# Mutational analysis of an antibody Fv against a glutaredoxin domain

A loop tyrosine, flanked by strand residues and near several helices, marked the site on the target, a glutaredoxin domain-containing protein from saccharomyceta. All structures and binding outcomes were computed, and none was tested experimentally.

Target sequence: MVSQATIEKVKTMIGEKPVFVAAKSYCPHCRATRETLFEEYNLPREKALVLELDLMTDGAEIQEALAEITHQDTVPNIFIYGQHVGGNSDLQALKKDGQLKEMLDPVCQ

Starting Fv: VH: QITLKESGPTLVKPTQTLTLTCTFSGFSLSTPLVEASWIRQPPGKALEWLASIWLGKIKRNNPSLKSRLTVTKDTSKNQVVLTMTNMDPVDTATYYCARTLIRNILSRPFDIWGQGTLVTVSS VL: DIQMTQSPSSLSTSVGDRVTITCRASQDIFSYLAWYQQKPGKAPKLLIYAADKLESGVASRFSGSGSGTDFTFTISSLQPEDVATYFCQQYFLQPWTFGQGTKLEIK

Numbering ran sequentially along each chain, without an antibody scheme. Each mutant was built on the incumbent, the best design so far.

## Mutant 1

Of the starting design and its light p.Asp28Asn, p.Phe30Pro mutant, the better predicted binder was the starting design. Light Asp28 had made a backbone hydrogen bond to target Gln4, and light Phe30 had covered target Gln4 and Glu8. The mutant could not be placed reliably, so its contacts were unknown.

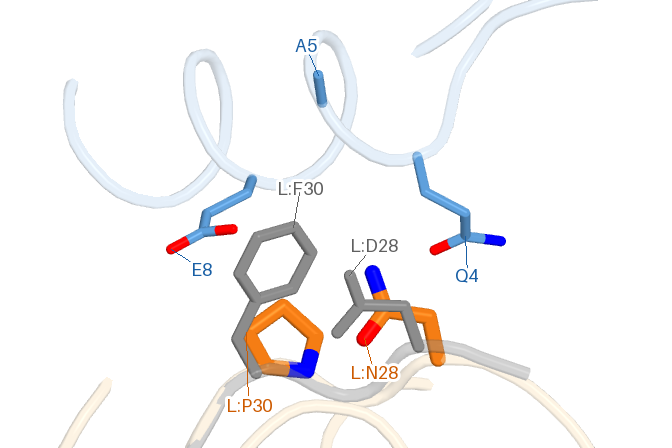
Light p.Phe30Pro and p.Asp28Asn (old side chains gray, new orange) with target Gln4, Ala5 and Glu8 (blue). Only one of the repeated predictions is pictured each time, with dashes for its possible hydrogen bonds; the text counts only contacts that most of the models share.

## Mutant 2

The outcome of heavy p.Leu33Phe and p.Gly56Arg was a predicted gain in binding, and both were carried forward. Heavy Phe33 met target Tyr81, whereas leucine had lacked a steady contact. Heavy Arg56 formed a salt bridge with target Asp97, whereas glycine had only grazed target Gln99. Heavy Glu35 gained a hydrogen bond to target Gln83, and heavy Arg60 lost one to the target His84 backbone. Aromatic packing, charge pairing or both probably helped.

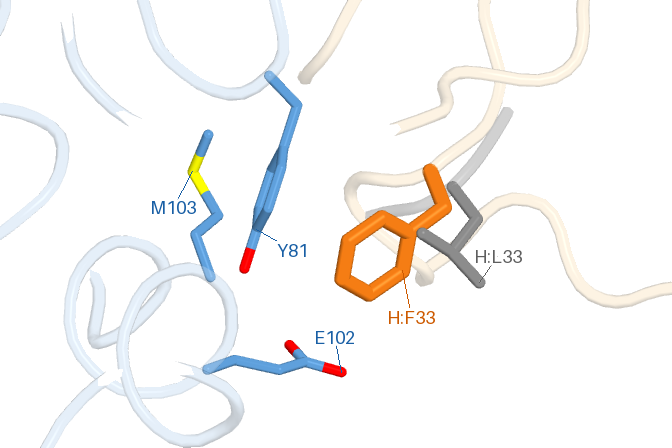
Heavy p.Leu33Phe with target Tyr81, Glu102 and Met103.

## Mutant 3

Heavy p.Arg103Gly and p.Leu106Phe destabilized the modelled complex. Heavy Leu106 had rested against target Lys11, Ile14 and Gly15, but phenylalanine, perhaps too bulky, found no lasting contact. Heavy residue 103 only brushed target Tyr81 in either form.

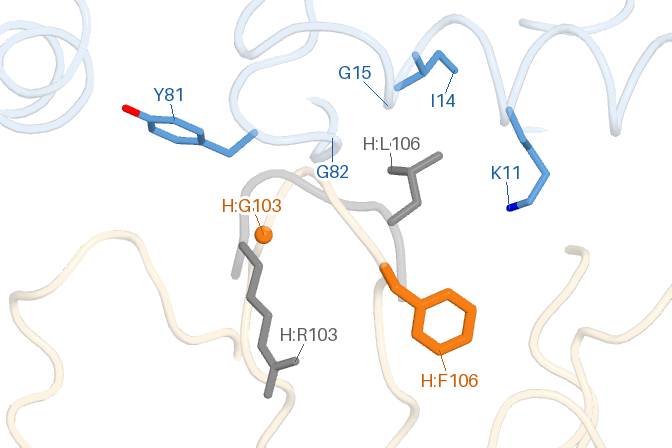
Heavy p.Leu106Phe and p.Arg103Gly with target Lys11, Ile14, Gly15 and Tyr81.

## Mutant 4

With light p.Phe30Leu and p.Leu93Ile, predicted affinity fell far below the incumbent's. Light Phe30 had lain against target Gln4 and Glu8, and light Leu93 against target Ile7 and Ile69. No dependable pose emerged although both replacements were hydrophobic, suggesting that shape mattered at one or both positions.

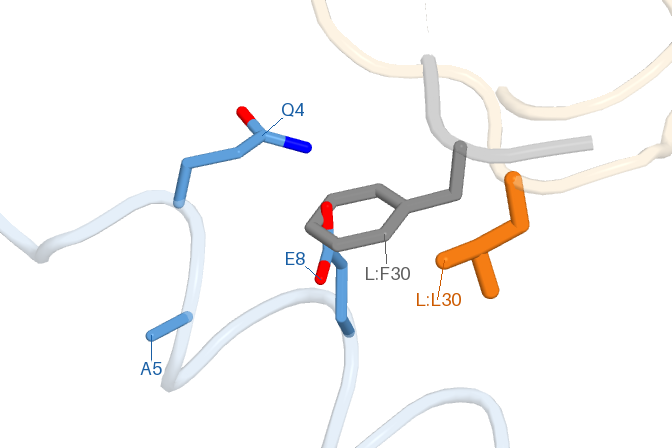
Light p.Phe30Leu with target Gln4, Ala5 and Glu8.

## Mutant 5

Following heavy p.Ser30Arg and light p.Phe30Met, predicted binding was essentially unaltered, and the incumbent stayed. Heavy residue 30 remained peripheral, near target Glu102. Light Met30 kept the contact with target Glu8 but not Gln4, so flexible methionine may have partly replaced the ring. Contacts lost elsewhere carried no evident net cost.

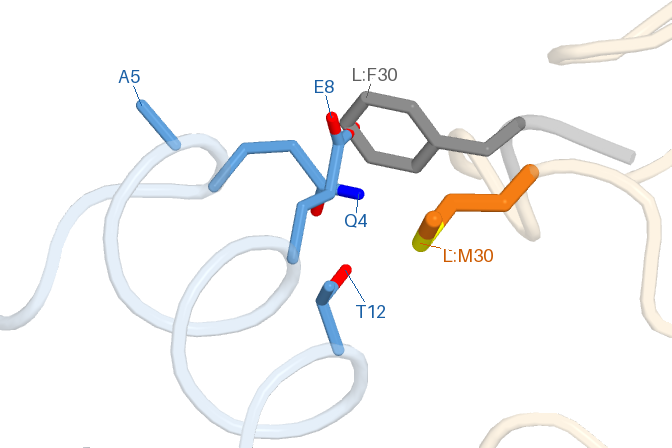
Light p.Phe30Met with target Gln4, Glu8 and Thr12.

## Mutant 6

Between the incumbent and its heavy p.Phe33Gly, p.Leu106Ala mutant, the prediction strongly favored the incumbent. The truncations removed the ring on target Tyr81 and most of the side chain on target Lys11, Ile14 and Gly15. Lost packing was a plausible cause, but the mutant's placement was too uncertain to confirm it.

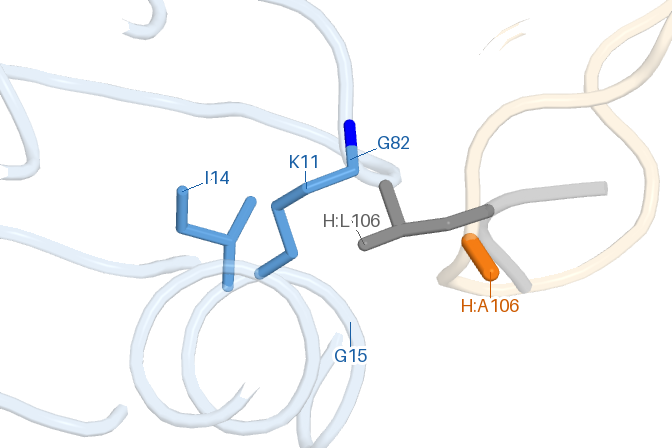
Heavy p.Leu106Ala with target Lys11, Ile14 and Gly15.

## Mutant 7

The result of light p.Gln27His and p.Leu93Ser was a large loss of predicted binding. Light Gln27 had hydrogen-bonded to target Gln4, and light Leu93 had covered target Ile7 and Ile69. No reliable pose was obtained, though small, polar serine presumably suited those isoleucines poorly.

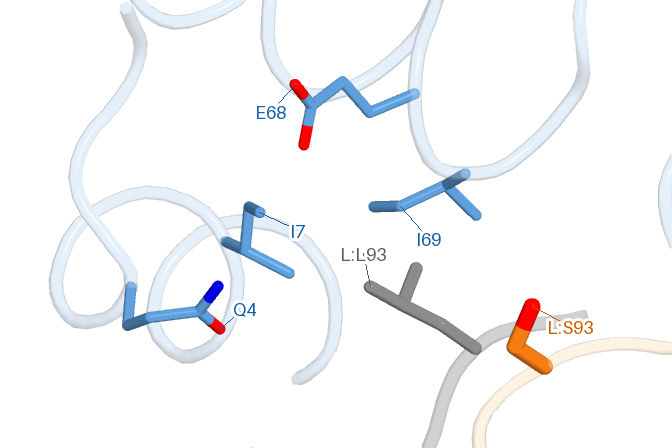
Light p.Leu93Ser with target Ile7 and Ile69.

## Mutant 8

Heavy p.Leu55Ile and p.Arg56Asn made the computed complex less stable. Heavy Ile55 retained leucine's contact with target Leu94 and also reached target Met103. Neutral heavy Asn56 merely skimmed target Gln99, and losing arginine's salt bridge to target Asp97 seemed the likelier cause.

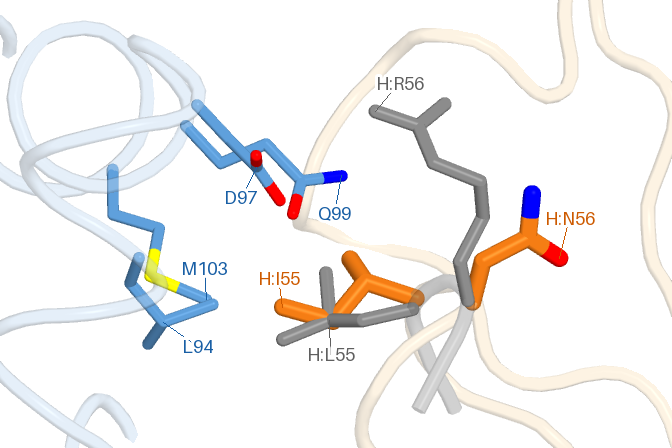
Heavy p.Leu55Ile and p.Arg56Asn with target Leu94, Asp97, Gln99 and Met103.

## Mutant 9

With heavy p.Ile102Pro and light p.Gln27Asp, predicted affinity rose above the incumbent's, and both were kept. Heavy Pro102 retained isoleucine's contact with target Tyr81 but not Gln83, while light Asp27 touched target Gln4 without the former hydrogen bond. The new contacts lay elsewhere: heavy Phe33 reached target Ile80, and heavy Ile105 settled onto target Gly15 and Tyr81. Proline, which restricts the backbone, may have shaped CDR-H3 favorably, although neither mutation was tested alone.

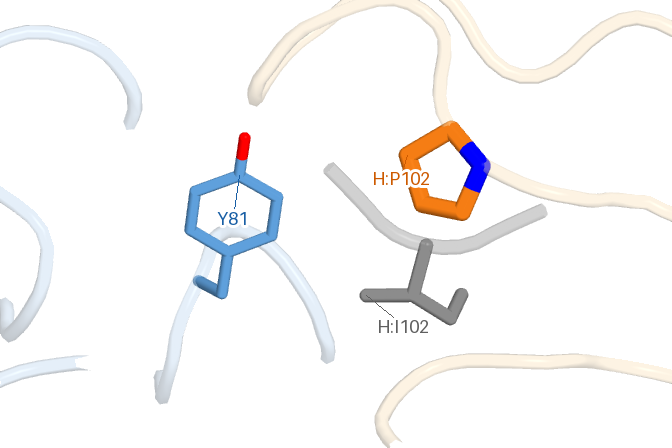
Heavy p.Ile102Pro with target Tyr81, the old binder superposed on the new pose.

## Mutant 10

Following heavy p.Trp54Phe and p.Leu106Gly, predicted binding was greatly reduced. Heavy Trp54 had hydrogen-bonded to target Gln83 and spanned target Gln83, Val85 and Met103. Phenylalanine, smaller and lacking the indole NH, kept only the packing against that glutamine. Heavy Gly106 gave up leucine's hold on target Lys11 and Gly15.

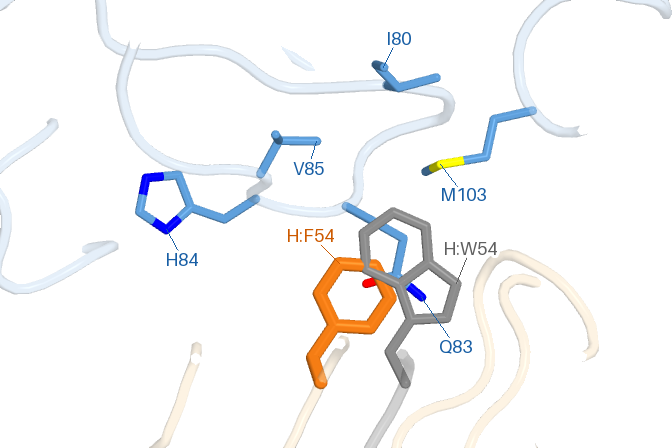
Heavy p.Trp54Phe with target Gln83, Val85 and Met103.

## Mutant 11

Of the incumbent and the mutant carrying heavy p.Arg108Glu and light p.Asp27Gln, the incumbent was by far the better predicted binder. Heavy Arg108 had hydrogen-bonded to target Gln83 and the target Tyr81 backbone. Glutamate, shorter and without arginine's donors, made no steady contact, which probably outweighed the restored hydrogen bond from light Gln27 to target Gln4.

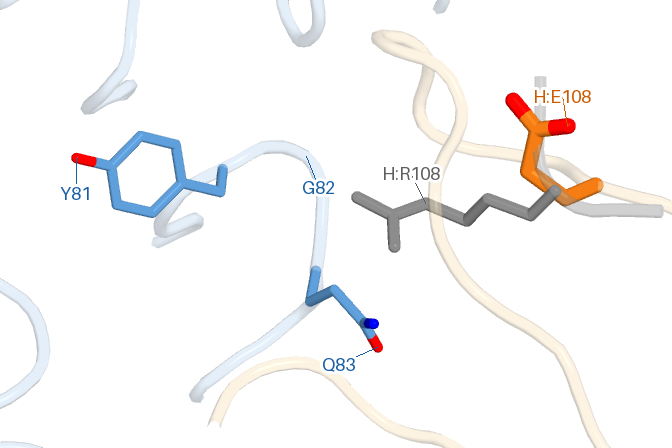
Heavy p.Arg108Glu with target Tyr81, Gly82 and Gln83.

## Mutant 12

Heavy p.Phe33Gly and light p.Asp27Gln brought a large loss of computed binding. Heavy Gly33 exchanged ring packing against target Ile80 and Tyr81 for a backbone hydrogen bond to target Gln83, and light Gln27 again bonded to target Gln4. Heavy Ile105, Leu106 and Arg108 also lost contacts, suggesting that the ring had helped seat CDR-H3.

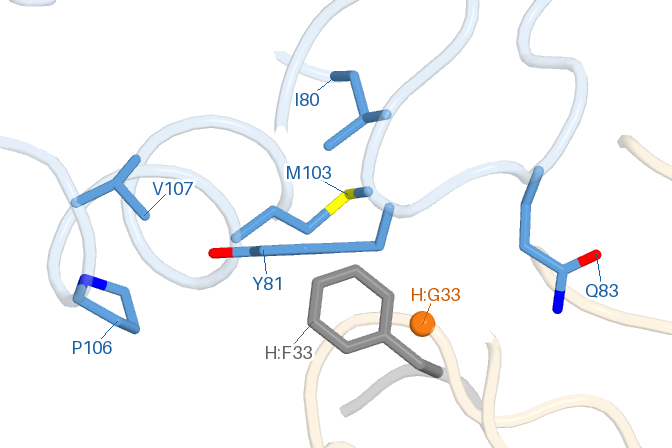
Heavy p.Phe33Gly with target Ile80, Tyr81 and Gln83.

## Mutant 13

Heavy p.Phe33Met and p.Glu35Arg severely destabilized the predicted complex. Heavy Met33 still touched target Tyr81 but not Ile80. Its backbone hydrogen-bonded to target Gln83, as did heavy Arg35, where glutamate had hardly reached. These bonds apparently failed to offset lost packing, including that of heavy Pro102 and Leu106.

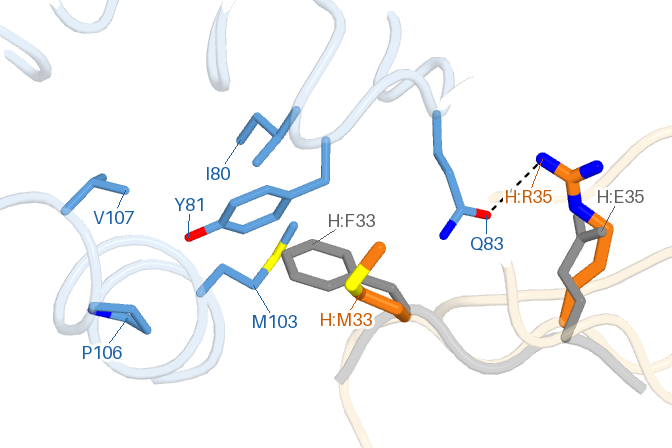
Heavy p.Phe33Met and p.Glu35Arg with target Ile80, Tyr81 and Gln83.

## Mutant 14

With heavy p.Ile105Val and light p.Asp28Glu, expected affinity was lower than the incumbent's. Heavy Val105, a carbon shorter, no longer reached target Gly15 and Tyr81. Light Glu28 preserved aspartate's contacts with target Gln4, which made the valine the likelier cause.

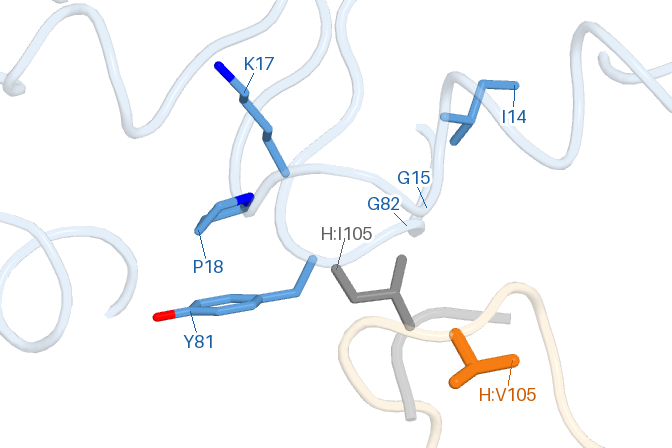
Heavy p.Ile105Val with target Gly15, Pro18 and Tyr81.

## Mutant 15

Following heavy p.Ile58Ser and p.Asn104Leu, modelled binding was reduced. Heavy Leu104 engaged target Pro18 and Tyr81, where asparagine had been marginal, but heavy Ser58 surrendered the packing against target Val85. The salt bridge from heavy Lys57 to target Asp97 also disappeared, and the losses seemingly outweighed the gains.

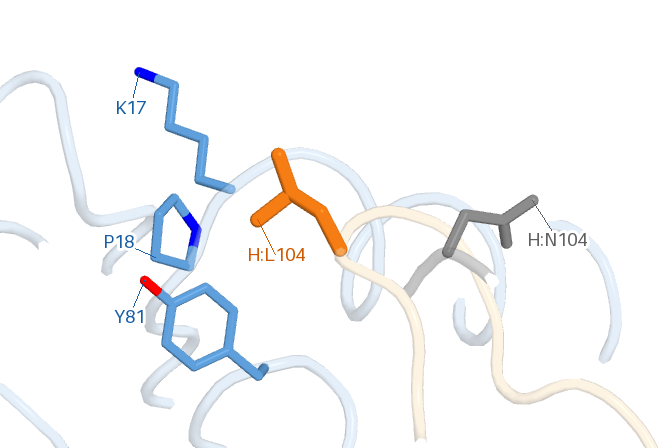
Heavy p.Asn104Leu with target Lys17, Pro18 and Tyr81, the old binder superposed on the new pose.

## Mutant 16

Between the incumbent and the mutant with heavy p.Arg108Glu and light p.Phe30Leu, the incumbent was predicted to bind much better. The replaced residues had engaged target Tyr81 and Gln83, and target Gln4 and Glu8, respectively. No trustworthy pose was available to explain the loss. Each mutation had appeared in an earlier steep decline, but never alone.

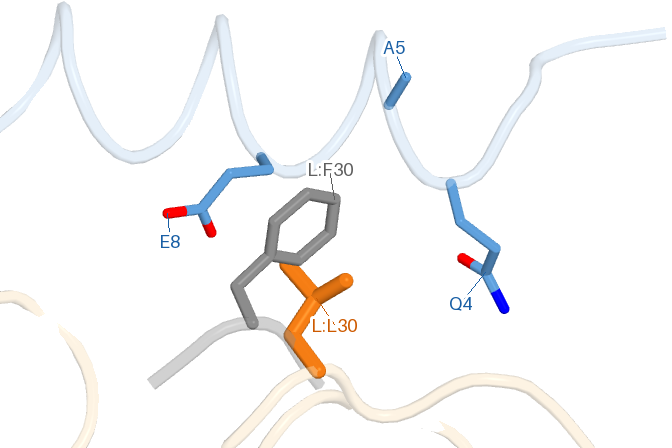
Light p.Phe30Leu with target Gln4, Ala5 and Glu8.

## Final design and predicted preferences

Mutant 9 was the best design overall, with a confidently modelled interface and far better predicted binding than the start. It carried heavy p.Leu33Phe, p.Gly56Arg and p.Ile102Pro, and light p.Gln27Asp.

Final Fv: VH: QITLKESGPTLVKPTQTLTLTCTFSGFSLSTPFVEASWIRQPPGKALEWLASIWLRKIKRNNPSLKSRLTVTKDTSKNQVVLTMTNMDPVDTATYYCARTLPRNILSRPFDIWGQGTLVTVSS VL: DIQMTQSPSSLSTSVGDRVTITCRASDDIFSYLAWYQQKPGKAPKLLIYAADKLESGVASRFSGSGSGTDFTFTISSLQPEDVATYFCQQYFLQPWTFGQGTKLEIK

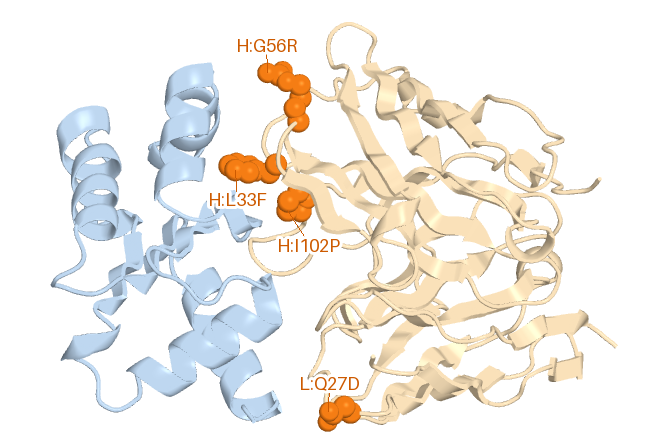
The final complex, with the target pale blue, the binder pale orange and side chains differing from the start as orange spheres.

The predictions favored enclosing target Tyr81 and Gln83, although paired mutations left each position's role an inference. The preferred heavy chain offered an aromatic ring at 33, proline at 102, isoleucine at 105 and hydrogen-bond donors from Trp54 and Arg108. Heavy Leu106 fitted against target Lys11 and Gly15, while heavy Trp54, Leu55 and Ile58 covered the hydrophobic patch of target Val85, Leu94 and Met103. Positive charge near target Asp97 also appeared useful, though the final salt bridge came from heavy Lys57 rather than Arg56.

On the light chain, the favored designs set Phe30, Phe92 and Leu93 against the helical surface of target Gln4, Ile7, Glu8, Lys11 and Ile69, with methionine apparently tolerated at light 30. The predictions disfavored mutants that shortened packing side chains, placed phenylalanine at heavy 106, reversed the charge at heavy 108, or traded close packing for additional hydrogen bonds.